# Side-chain swaps in a minibinder against a Rhizobium carboxypeptidase regulatory-like domain-containing protein

The target is a carboxypeptidase regulatory-like domain-containing protein from Rhizobium.

Target sequence: MLAGCGLPLHETVQPQASLTVRSETGTPIQGAQVRLNMRAIPSTAHAVTIVSTDTDGRASFPEVKEWHTRYPLMMHGTVEYRWTWCVSKAGYQDHDERWSVRFSEFKPYAVVTLKEGNSSGCPDTP

Starting binder sequence: MSIAEWFKEIAAEMAHESKEGREFYKMAASFSDEEIEELARRFAELVKKYAGDENKANNKAYDIFAEVLKERGFSKNLAIDVVDVLEWILERQ

Modelled complex:
């Protein structure tokens, strides 16, 4: 039973982040769907936040913190949060970082270039 | 502890977190230890095959695990958690 000593932790479930979306010619792409996916590992907790790019091709995400009771003396201890980007826009190929690279840090301030083509849209799962 | 033992113990802990955790635990309990060890071996092989491209390795692992889960009548969305849990375990070997 996990009803032992639990600790309230104030965890960042969404980082402060911003993505700039541009075409191959450097033109800002307005109205692109930018998804910031979160997974807590090992856990089934997942979340997605969706923001459309503005006239400068920018989508911004505020920091979100949540209180969670964790049991650090249990086998997996606490959870690790992973965040990934997915960007879609009609007329452009998707930019889908389905999985974060474990040893590469998430880049909260990034620029994505979309190539012209067909969009399948960002998947609901990773 | 073996990979299968870690997997099932983590699943039991997740069952206390949410309804989704209980579904994951039910799925985990339906697999034999040998079956879990095989999933872990297949994942480790993908990680080795696509060294330096974790995104591709994990994506292919997800596709395999989603099919296995679907064949057993479980939601393919649980495959996300299978990949994440196995990766977590393997990194601690």
């Amino acid at each position: 039973m996990l009803a032992g000593c639990g600790l309230p932790l104030h965890e960042t479930v969404q980082p402060q982040a911003s993505l700039t979306v541009r075409s191959e010619t450097g033109t800002p792409i307005q109205g692109a769907q930018v998804r910031l996916n979160m997974r807590a590992i090992p856990s089934t907790a997942h979340a997605v936040t969706i923001v459309s790019t503005d006239t400068d091709g920018r989508a911004s995400f505020p920091e979100v913190k949540e209180w969670h009771t964790r049991y650090p003396l249990m086998m997996h201890g606490t959870v690790e949060y992973r965040w990934t980007w997915c960007v879609s826009k009609a007329g452009y190929q998707d930019h889908d970082e389905r999985w974060s690279v474990r040893f590469s840090e998430f880049k909260p301030y990034a620029v994505v270039t979309l190539k012209e083509g067909n969009s399948s849209g960002c998947p609901d799962t990773p | 502890m073996s990979i299968a033992e870690w997997f099932k113990e983590i699943a039991a802990e997740m069952a206390h977190e949410s309804k989704e955790g209980r579904e994951f635990y039910k799925m985990a309990a339906s697999f034999s230890d040998e079956e879990i060890e095989e999933l872990a071996r297949r994942f480790a092989e993908l990680v080795k095959k696509y060294a330096g491209d974790e995104n591709k390795a994990n994506n292919k692992a997800y596709d395999i695990f989603a099919e296995v889960l679907k064949e057993r009548g479980f939601s393919k969305n649980l495959a996300i958690d299978v990949v994440d849990v196995l990766e977590w375990i393997l990194e601690r070997q």

All structures and outcomes below are computed rather than measured, and real binding may differ.

Trial 1. The starting binder, the initial baseline, receives aspartate in place of Glu20, which touches target Thr44, and serine in place of Glu91, which forms salt bridges with target Arg82 and Arg102. Predicted affinity is essentially unchanged, and the baseline stands. Binder Asp20 still meets target Thr44, while Ser91 has no stable partner, suggesting that those salt bridges contribute little.

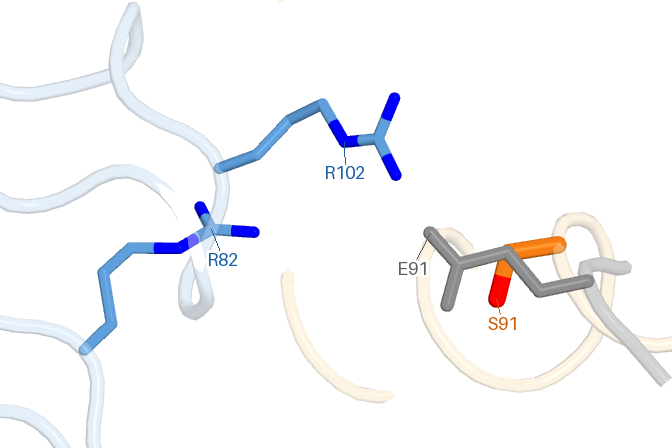
Serine in place of Glu91 near target Arg82 and Arg102, with the old side chain gray, the new one orange and target residues blue. The close-ups each come from a single predicted structure, whose polar contacts are dashed; the text goes by what most predictions agree on, which may be fewer bonds.

Trial 2. Methionine in place of Trp88 is paired with aspartate in place of Glu91, both in binder helix 5. The tryptophan rests against target Ile41, Pro42 and His76, and the glutamate pairs with target Arg82 and Arg102. The calculation strongly disfavors the variant. It cannot be placed reliably on the target. Since Glu91 appears dispensable, losing the broad ring without compensation is the likelier cause.

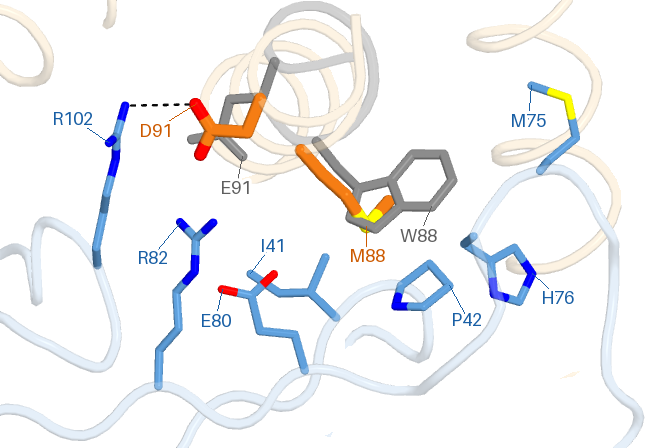
Methionine in place of Trp88 and aspartate in place of Glu91, with target Ile41, Pro42, His76, Arg82 and Arg102.

Trial 3. Helix 5 takes lysine in place of Asp84, which touches target Ile41 and forms a salt bridge with target Arg39, and tyrosine in place of Arg92, which lies near the similarly charged target Arg102. The swaps are expected to reduce affinity greatly. No dependable binding arrangement emerges. Setting a positive charge against target Arg39 is a plausible cause, though the tyrosine may contribute.

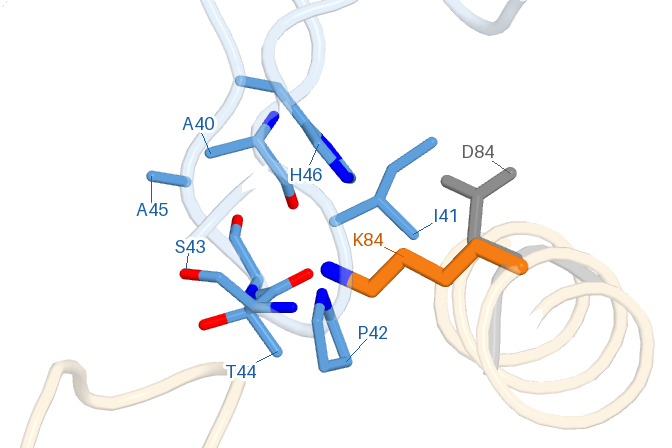
Lysine in place of Asp84, overlaid on the earlier design's pose beside target Ala40 through His46.

Trial 4. Proline goes in place of Ala51, a binder loop residue without lasting target contact, and glutamate in place of Asp84, the partner of target Arg39 and Ile41. This pair is expected to enhance affinity and enters the baseline. Binder Glu84 keeps both partners and also reaches target Trp99, while binder Glu9 shifts from target Met75 to His76. Longer reach or a stiffer loop could explain the gain.

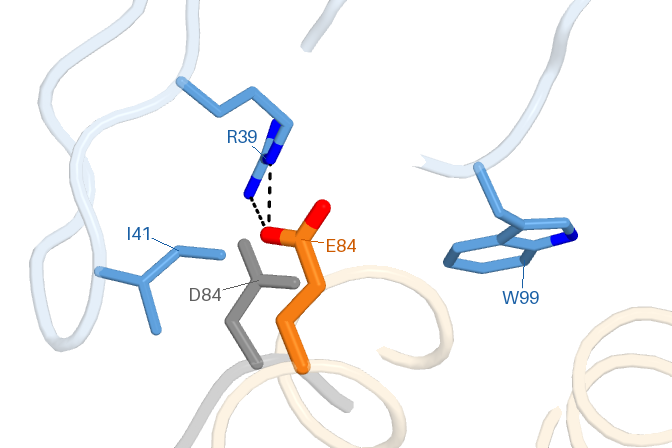
Glutamate in place of Asp84, with target Arg39, Ile41 and Trp99.

Trial 5. The swaps are tyrosine in place of Ser18, a loop residue hydrogen-bonded to target Thr44, and alanine in place of Glu54, which from helix 4 touches target Val101 and bonds to the backbone of target Arg102. The result is strongly disfavored by the calculation. Its position on the target is uncertain. Tyrosine may crowd the loop, and alanine cannot supply a side-chain hydrogen bond, so either could be responsible.

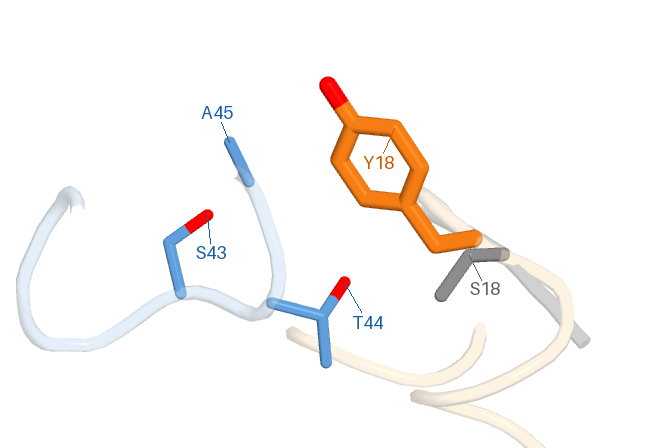
Tyrosine in place of Ser18, superimposed on the earlier design's pose near target Ser43, Thr44 and Ala45.

Trial 6. Aspartate returns in place of Glu84, which contacts target Arg39, Ile41 and Trp99. Alanine goes in place of Glu91, which pairs with target Arg82 but sits near acidic target Glu80. The calculation shows no preference, so neither is kept. Binder Asp84 retains its salt bridge but loses target Trp99, and the alanine makes no lasting contact. Extra length at position 84 may therefore matter little.

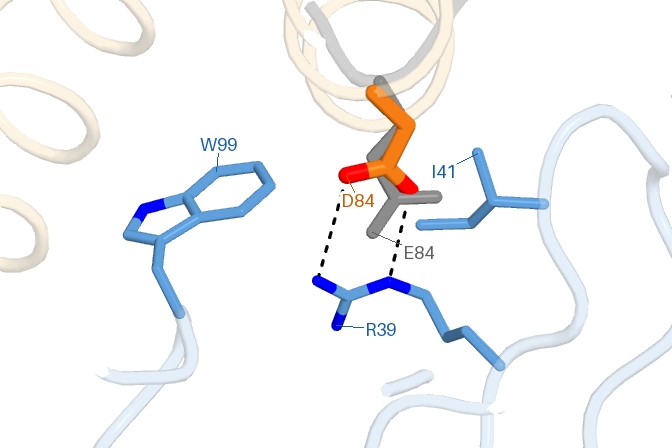
Aspartate in place of Glu84, beside target Arg39, Ile41 and Trp99.

Trial 7. Alanine in place of Asn55, in helix 4, accompanies histidine in place of Asp81, in helix 5. The asparagine grazes target Trp99 and Val101, and the aspartate forms a salt bridge with target Arg39. The calculation favors this design, which becomes the baseline. Binder His81 lies against target Thr44, while the alanine only brushes target Trp99. The ring may suit threonine's partly nonpolar surface, although neither swap is tested alone.

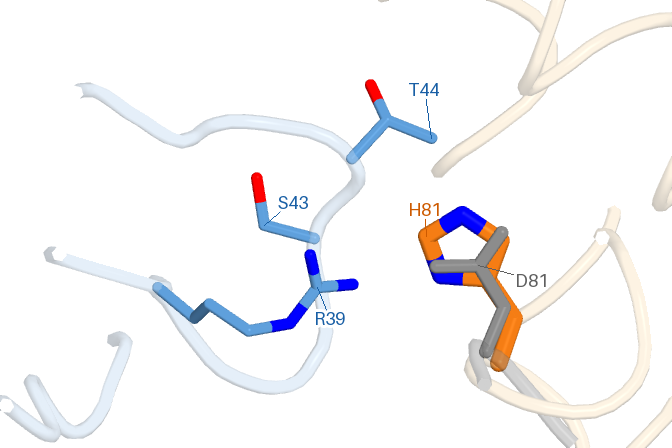
Histidine in place of Asp81, with target Arg39, Ser43 and Thr44.

Trial 8. The binder receives methionine in place of Ser18, the hydrogen-bond partner of target Thr44, and glutamine in place of Glu87, a helix 5 residue in faint contact with target Arg82. A large reduction in affinity is expected. The glutamine gains a hydrogen bond to target Arg82, but the methionine scarcely meets target Thr44. Together with trial 5, this suggests that position 18 needs a small polar side chain.

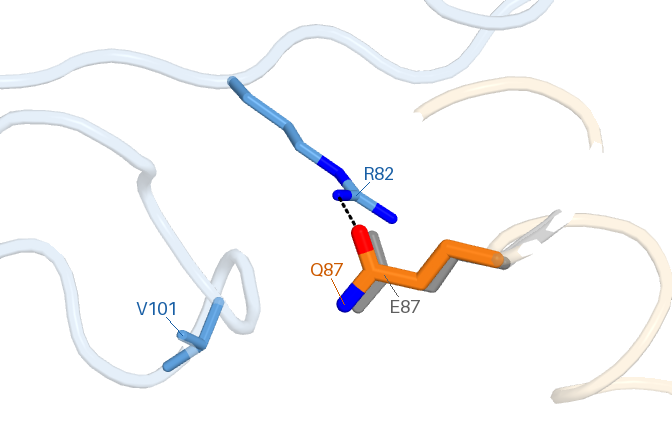
Glutamine in place of Glu87, near target Arg82 and Val101.

Trial 9. Isoleucine goes in place of Glu17, which hydrogen-bonds from helix 1 to target Ser43 and Thr44, and threonine in place of Ile80, which leans from helix 5 on target Trp99 and Pro126. The calculation disfavors the combination by a wide margin. No trustworthy complex is obtained. Isoleucine cannot reproduce the glutamate's hydrogen bonds and threonine offers less nonpolar surface, so both contact patches may suffer.

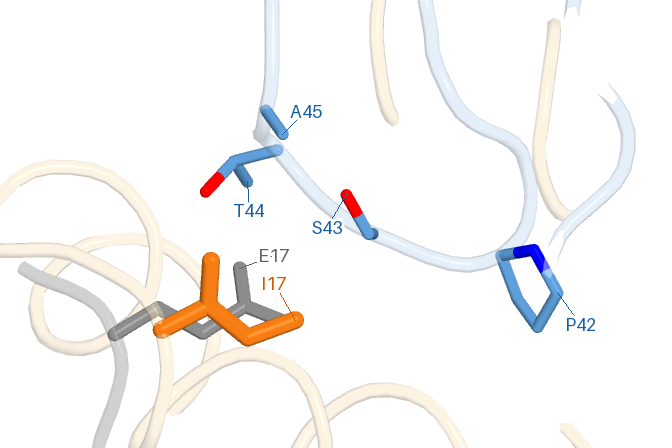
Isoleucine in place of Glu17, with target Pro42, Ser43, Thr44 and Ala45.

Trial 10. Two neighbors change, with tyrosine in place of Ile80, next to target Trp99 and Pro126, and isoleucine in place of His81, next to target Thr44. These swaps are expected to reduce affinity. The tyrosine keeps both partners, whereas binder Ile81 hardly reaches target Thr44. That diminished contact may explain the decline, though the tyrosine's bulk could also matter.

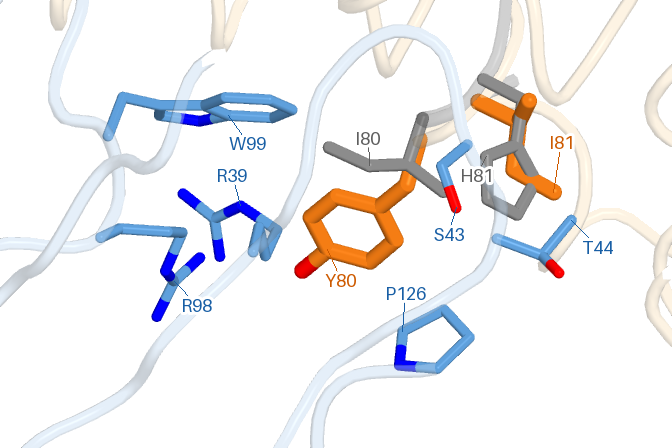
Tyrosine in place of Ile80 and isoleucine in place of His81, with target Arg39, Thr44, Trp99 and Pro126.

Trial 11. Isoleucine in place of Asn59, which hydrogen-bonds from helix 4 to target Trp99, is combined with lysine in place of Trp88, which covers target Ile41, Pro42 and His76. Affinity is expected to stay about level, and the baseline remains. The isoleucine touches target Arg98 and Trp99. The lysine retains target Ile41 and forms a salt bridge with target Glu80, although near positive target Arg82 and Arg102. These new contacts may offset the missing ring.

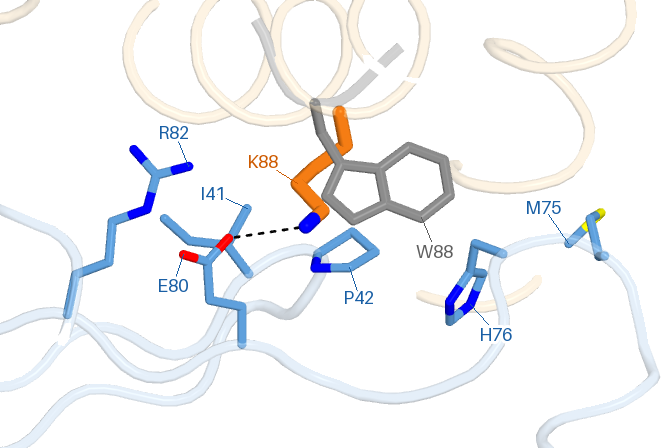
Lysine in place of Trp88, among target Ile41, Pro42, His76, Glu80 and Arg82.

Trial 12. Arginine goes in place of Ala12, a helix 1 residue with no regular target partner, and aspartate in place of Glu84, which contacts target Arg39 and Ile41. The calculation is indifferent, and neither swap is adopted. The arginine stays unengaged, while the aspartate preserves both contacts, including the salt bridge. Either acid seems adequate, hinting that binder Pro51 contributes to the gain in trial 4.

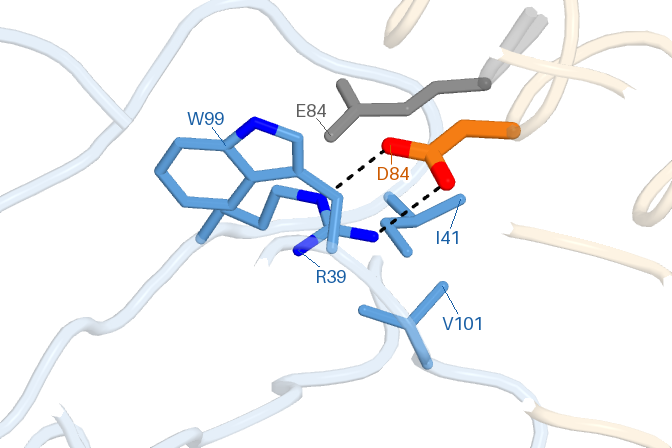
Aspartate in place of Glu84, with target Arg39, Ile41, Trp99 and Val101.

Trial 13. The binder takes aspartate in place of Glu20, now only skimming target Thr44 and His46, and leucine in place of Trp88, which spans target Ile41, Pro42 and His76. This is expected to reduce affinity sharply. The leucine reaches only target Pro42. Because Asp20 is tolerated in trial 1, leucine is the probable cause, offering neither tryptophan's breadth nor lysine's salt bridge.

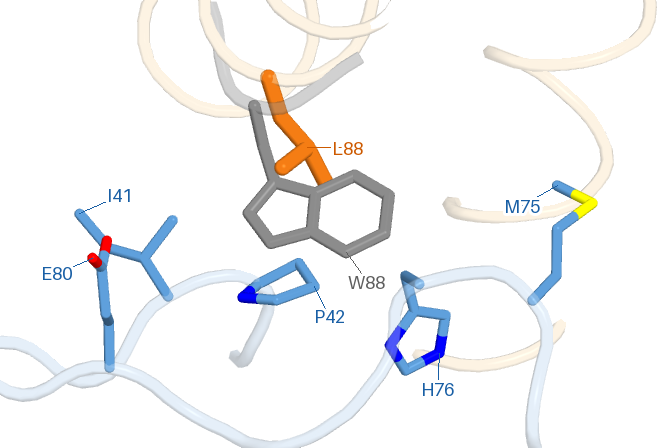
Leucine in place of Trp88, facing target Ile41, Pro42, Met75, His76 and Glu80.

Trial 14. Threonine in place of Gly21, a helix 2 residue in marginal contact with target Thr44, joins histidine in place of Trp88, the ring against target Ile41, Pro42 and His76. The pair is heavily disfavored by the calculation. The binding geometry is unresolved. A smaller, more polar ring may cover the patch poorly, and threonine may crowd space that glycine leaves free.

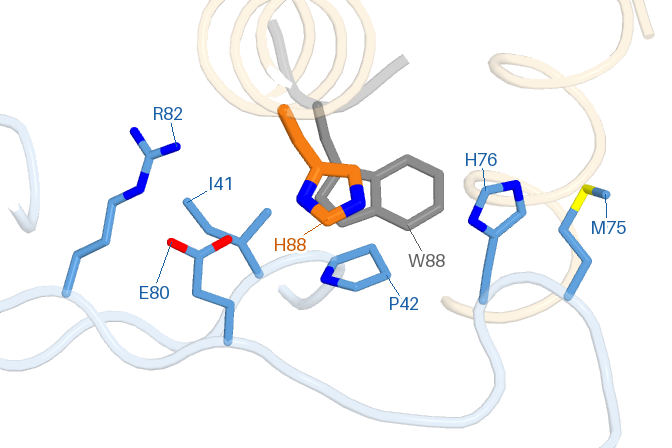
Histidine in place of Trp88, with target Ile41, Pro42, Met75 and His76.

Trial 15. Serine goes in place of Glu9, which lies against target His76, and lysine in place of Asn59, which touches and hydrogen-bonds to target Trp99. Enhanced affinity is expected, and both swaps join the baseline. The serine hydrogen-bonds to target His76, and the lysine rests on target Trp99. Binder Ala55 also settles against that tryptophan, and binder Asn58 bonds to its backbone. A closer fit of helix 4, the serine's bond, or both may underlie the gain.

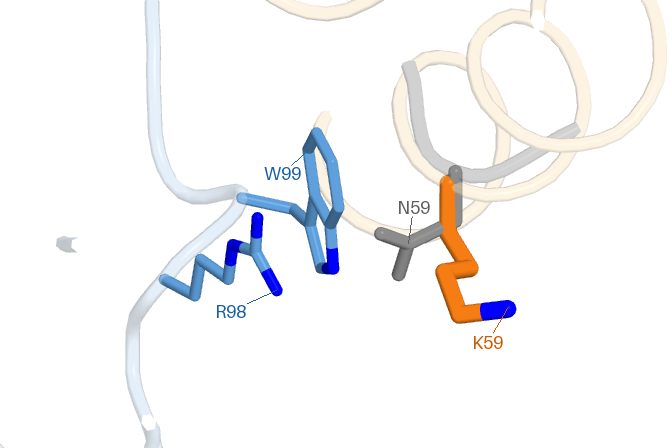
Lysine in place of Asn59, beside target Arg98 and Trp99.

Trial 16. Alanine is put in place of both Ile10, which contacts target Pro42 and His76 from helix 1, and Lys59, which contacts target Trp99. The calculation disfavors the change. Both alanines keep those partners, but binder Glu54 and Asn58 lose hydrogen bonds to the target backbone at Phe103 and Trp99, respectively. The larger side chains may help seat the helices so that these bonds can form.

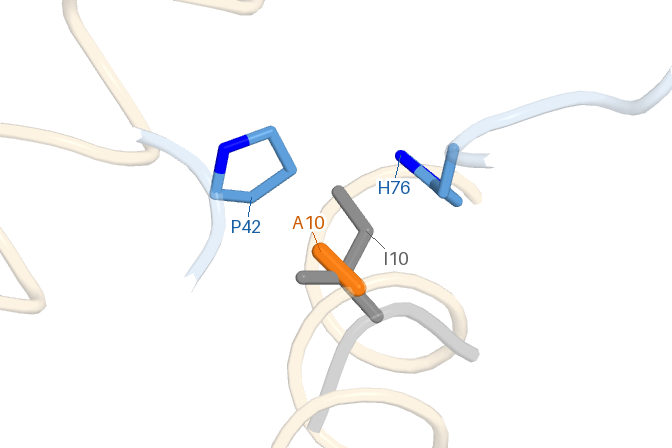
Alanine in place of Ile10, with target Pro42 and His76.

Trial 17. Helix 1 receives histidine in place of Ser9, which hydrogen-bonds to target His76, and serine in place of Glu13, which touches the same residue. Little change in affinity is expected, leaving the baseline as it is. Binder His9 keeps the bond and adds surface contact, while binder Ser13 nearly loses touch. The gain and loss may cancel, or both may be minor.

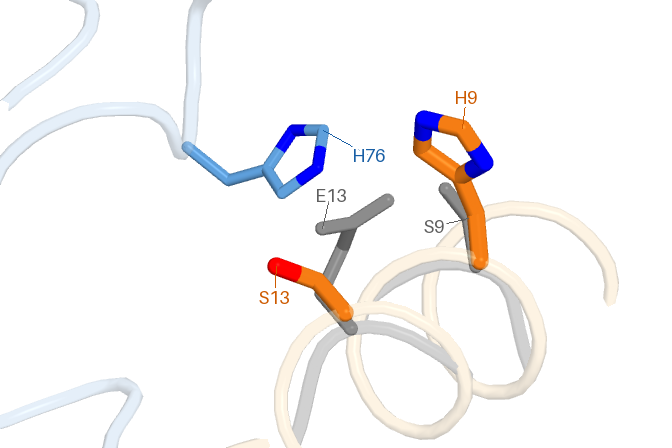
Histidine in place of Ser9 and serine in place of Glu13, around target His76.

Trial 18. Tyrosine goes in place of Glu84, the salt-bridge partner of target Arg39, and aspartate in place of Trp88, now touching target Ile41, Pro42, Met75 and His76. The variant is disfavored by the calculation. The tyrosine contacts target Arg39, Ile41 and Arg82 and bonds to the backbone of target Arg98, but the aspartate meets only target Pro42. The added contacts apparently do not repay the lost salt bridge and ring.

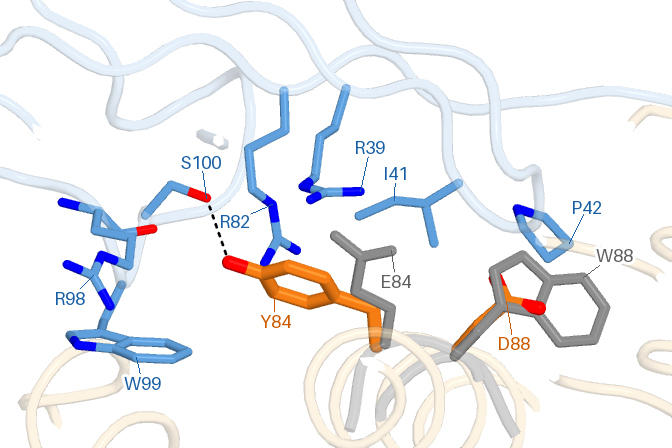
Tyrosine in place of Glu84 and aspartate in place of Trp88, with target Arg39, Ile41, Pro42, Arg82 and Arg98.

The best design is the baseline from trial 15, carrying Ser9, Pro51, Ala55, Lys59, His81 and Glu84. The calculation strongly favors it over the starting binder and models its interface with confidence.

Final binder sequence: MSIAEWFKSIAAEMAHESKEGREFYKMAASFSDEEIEELARRFAELVKKYPGDEAKANKKAYDIFAEVLKERGFSKNLAIHVVEVLEWILERQ

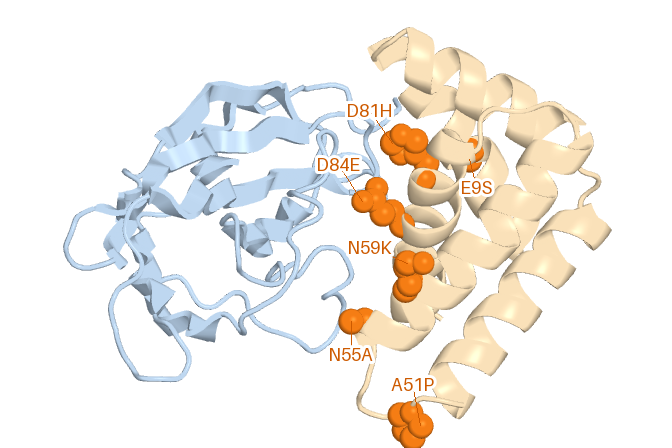
The final complex, with the target pale blue, the binder pale orange and side chains that differ from the start as orange spheres.

Because every trial pairs two swaps, preferences at single positions remain inferences. The predictions favor tryptophan at binder position 88, covering target Ile41, Pro42, Met75 and His76, with lysine tolerated alongside isoleucine at 59. They favor either acidic side chain at position 84, facing target Arg39. The target's Ser43 and Thr44 loop appears to want hydrogen bonds from binder Glu17 and Ser18, with binder His81 alongside.

Target Trp99 is best surrounded by the nonpolar portions of binder Ala55, Lys59, Tyr62 and Ile80, while binder Glu54 and Asn58 bond to the target backbone. Near target His76, the predictions favor isoleucine at binder position 10 and a hydrogen-bonding serine or histidine at 9. Binder Glu91 seems dispensable. They argue against a positive charge at binder position 84, bulk at 18, a nonpolar residue at 17, and methionine, leucine, histidine or aspartate at 88.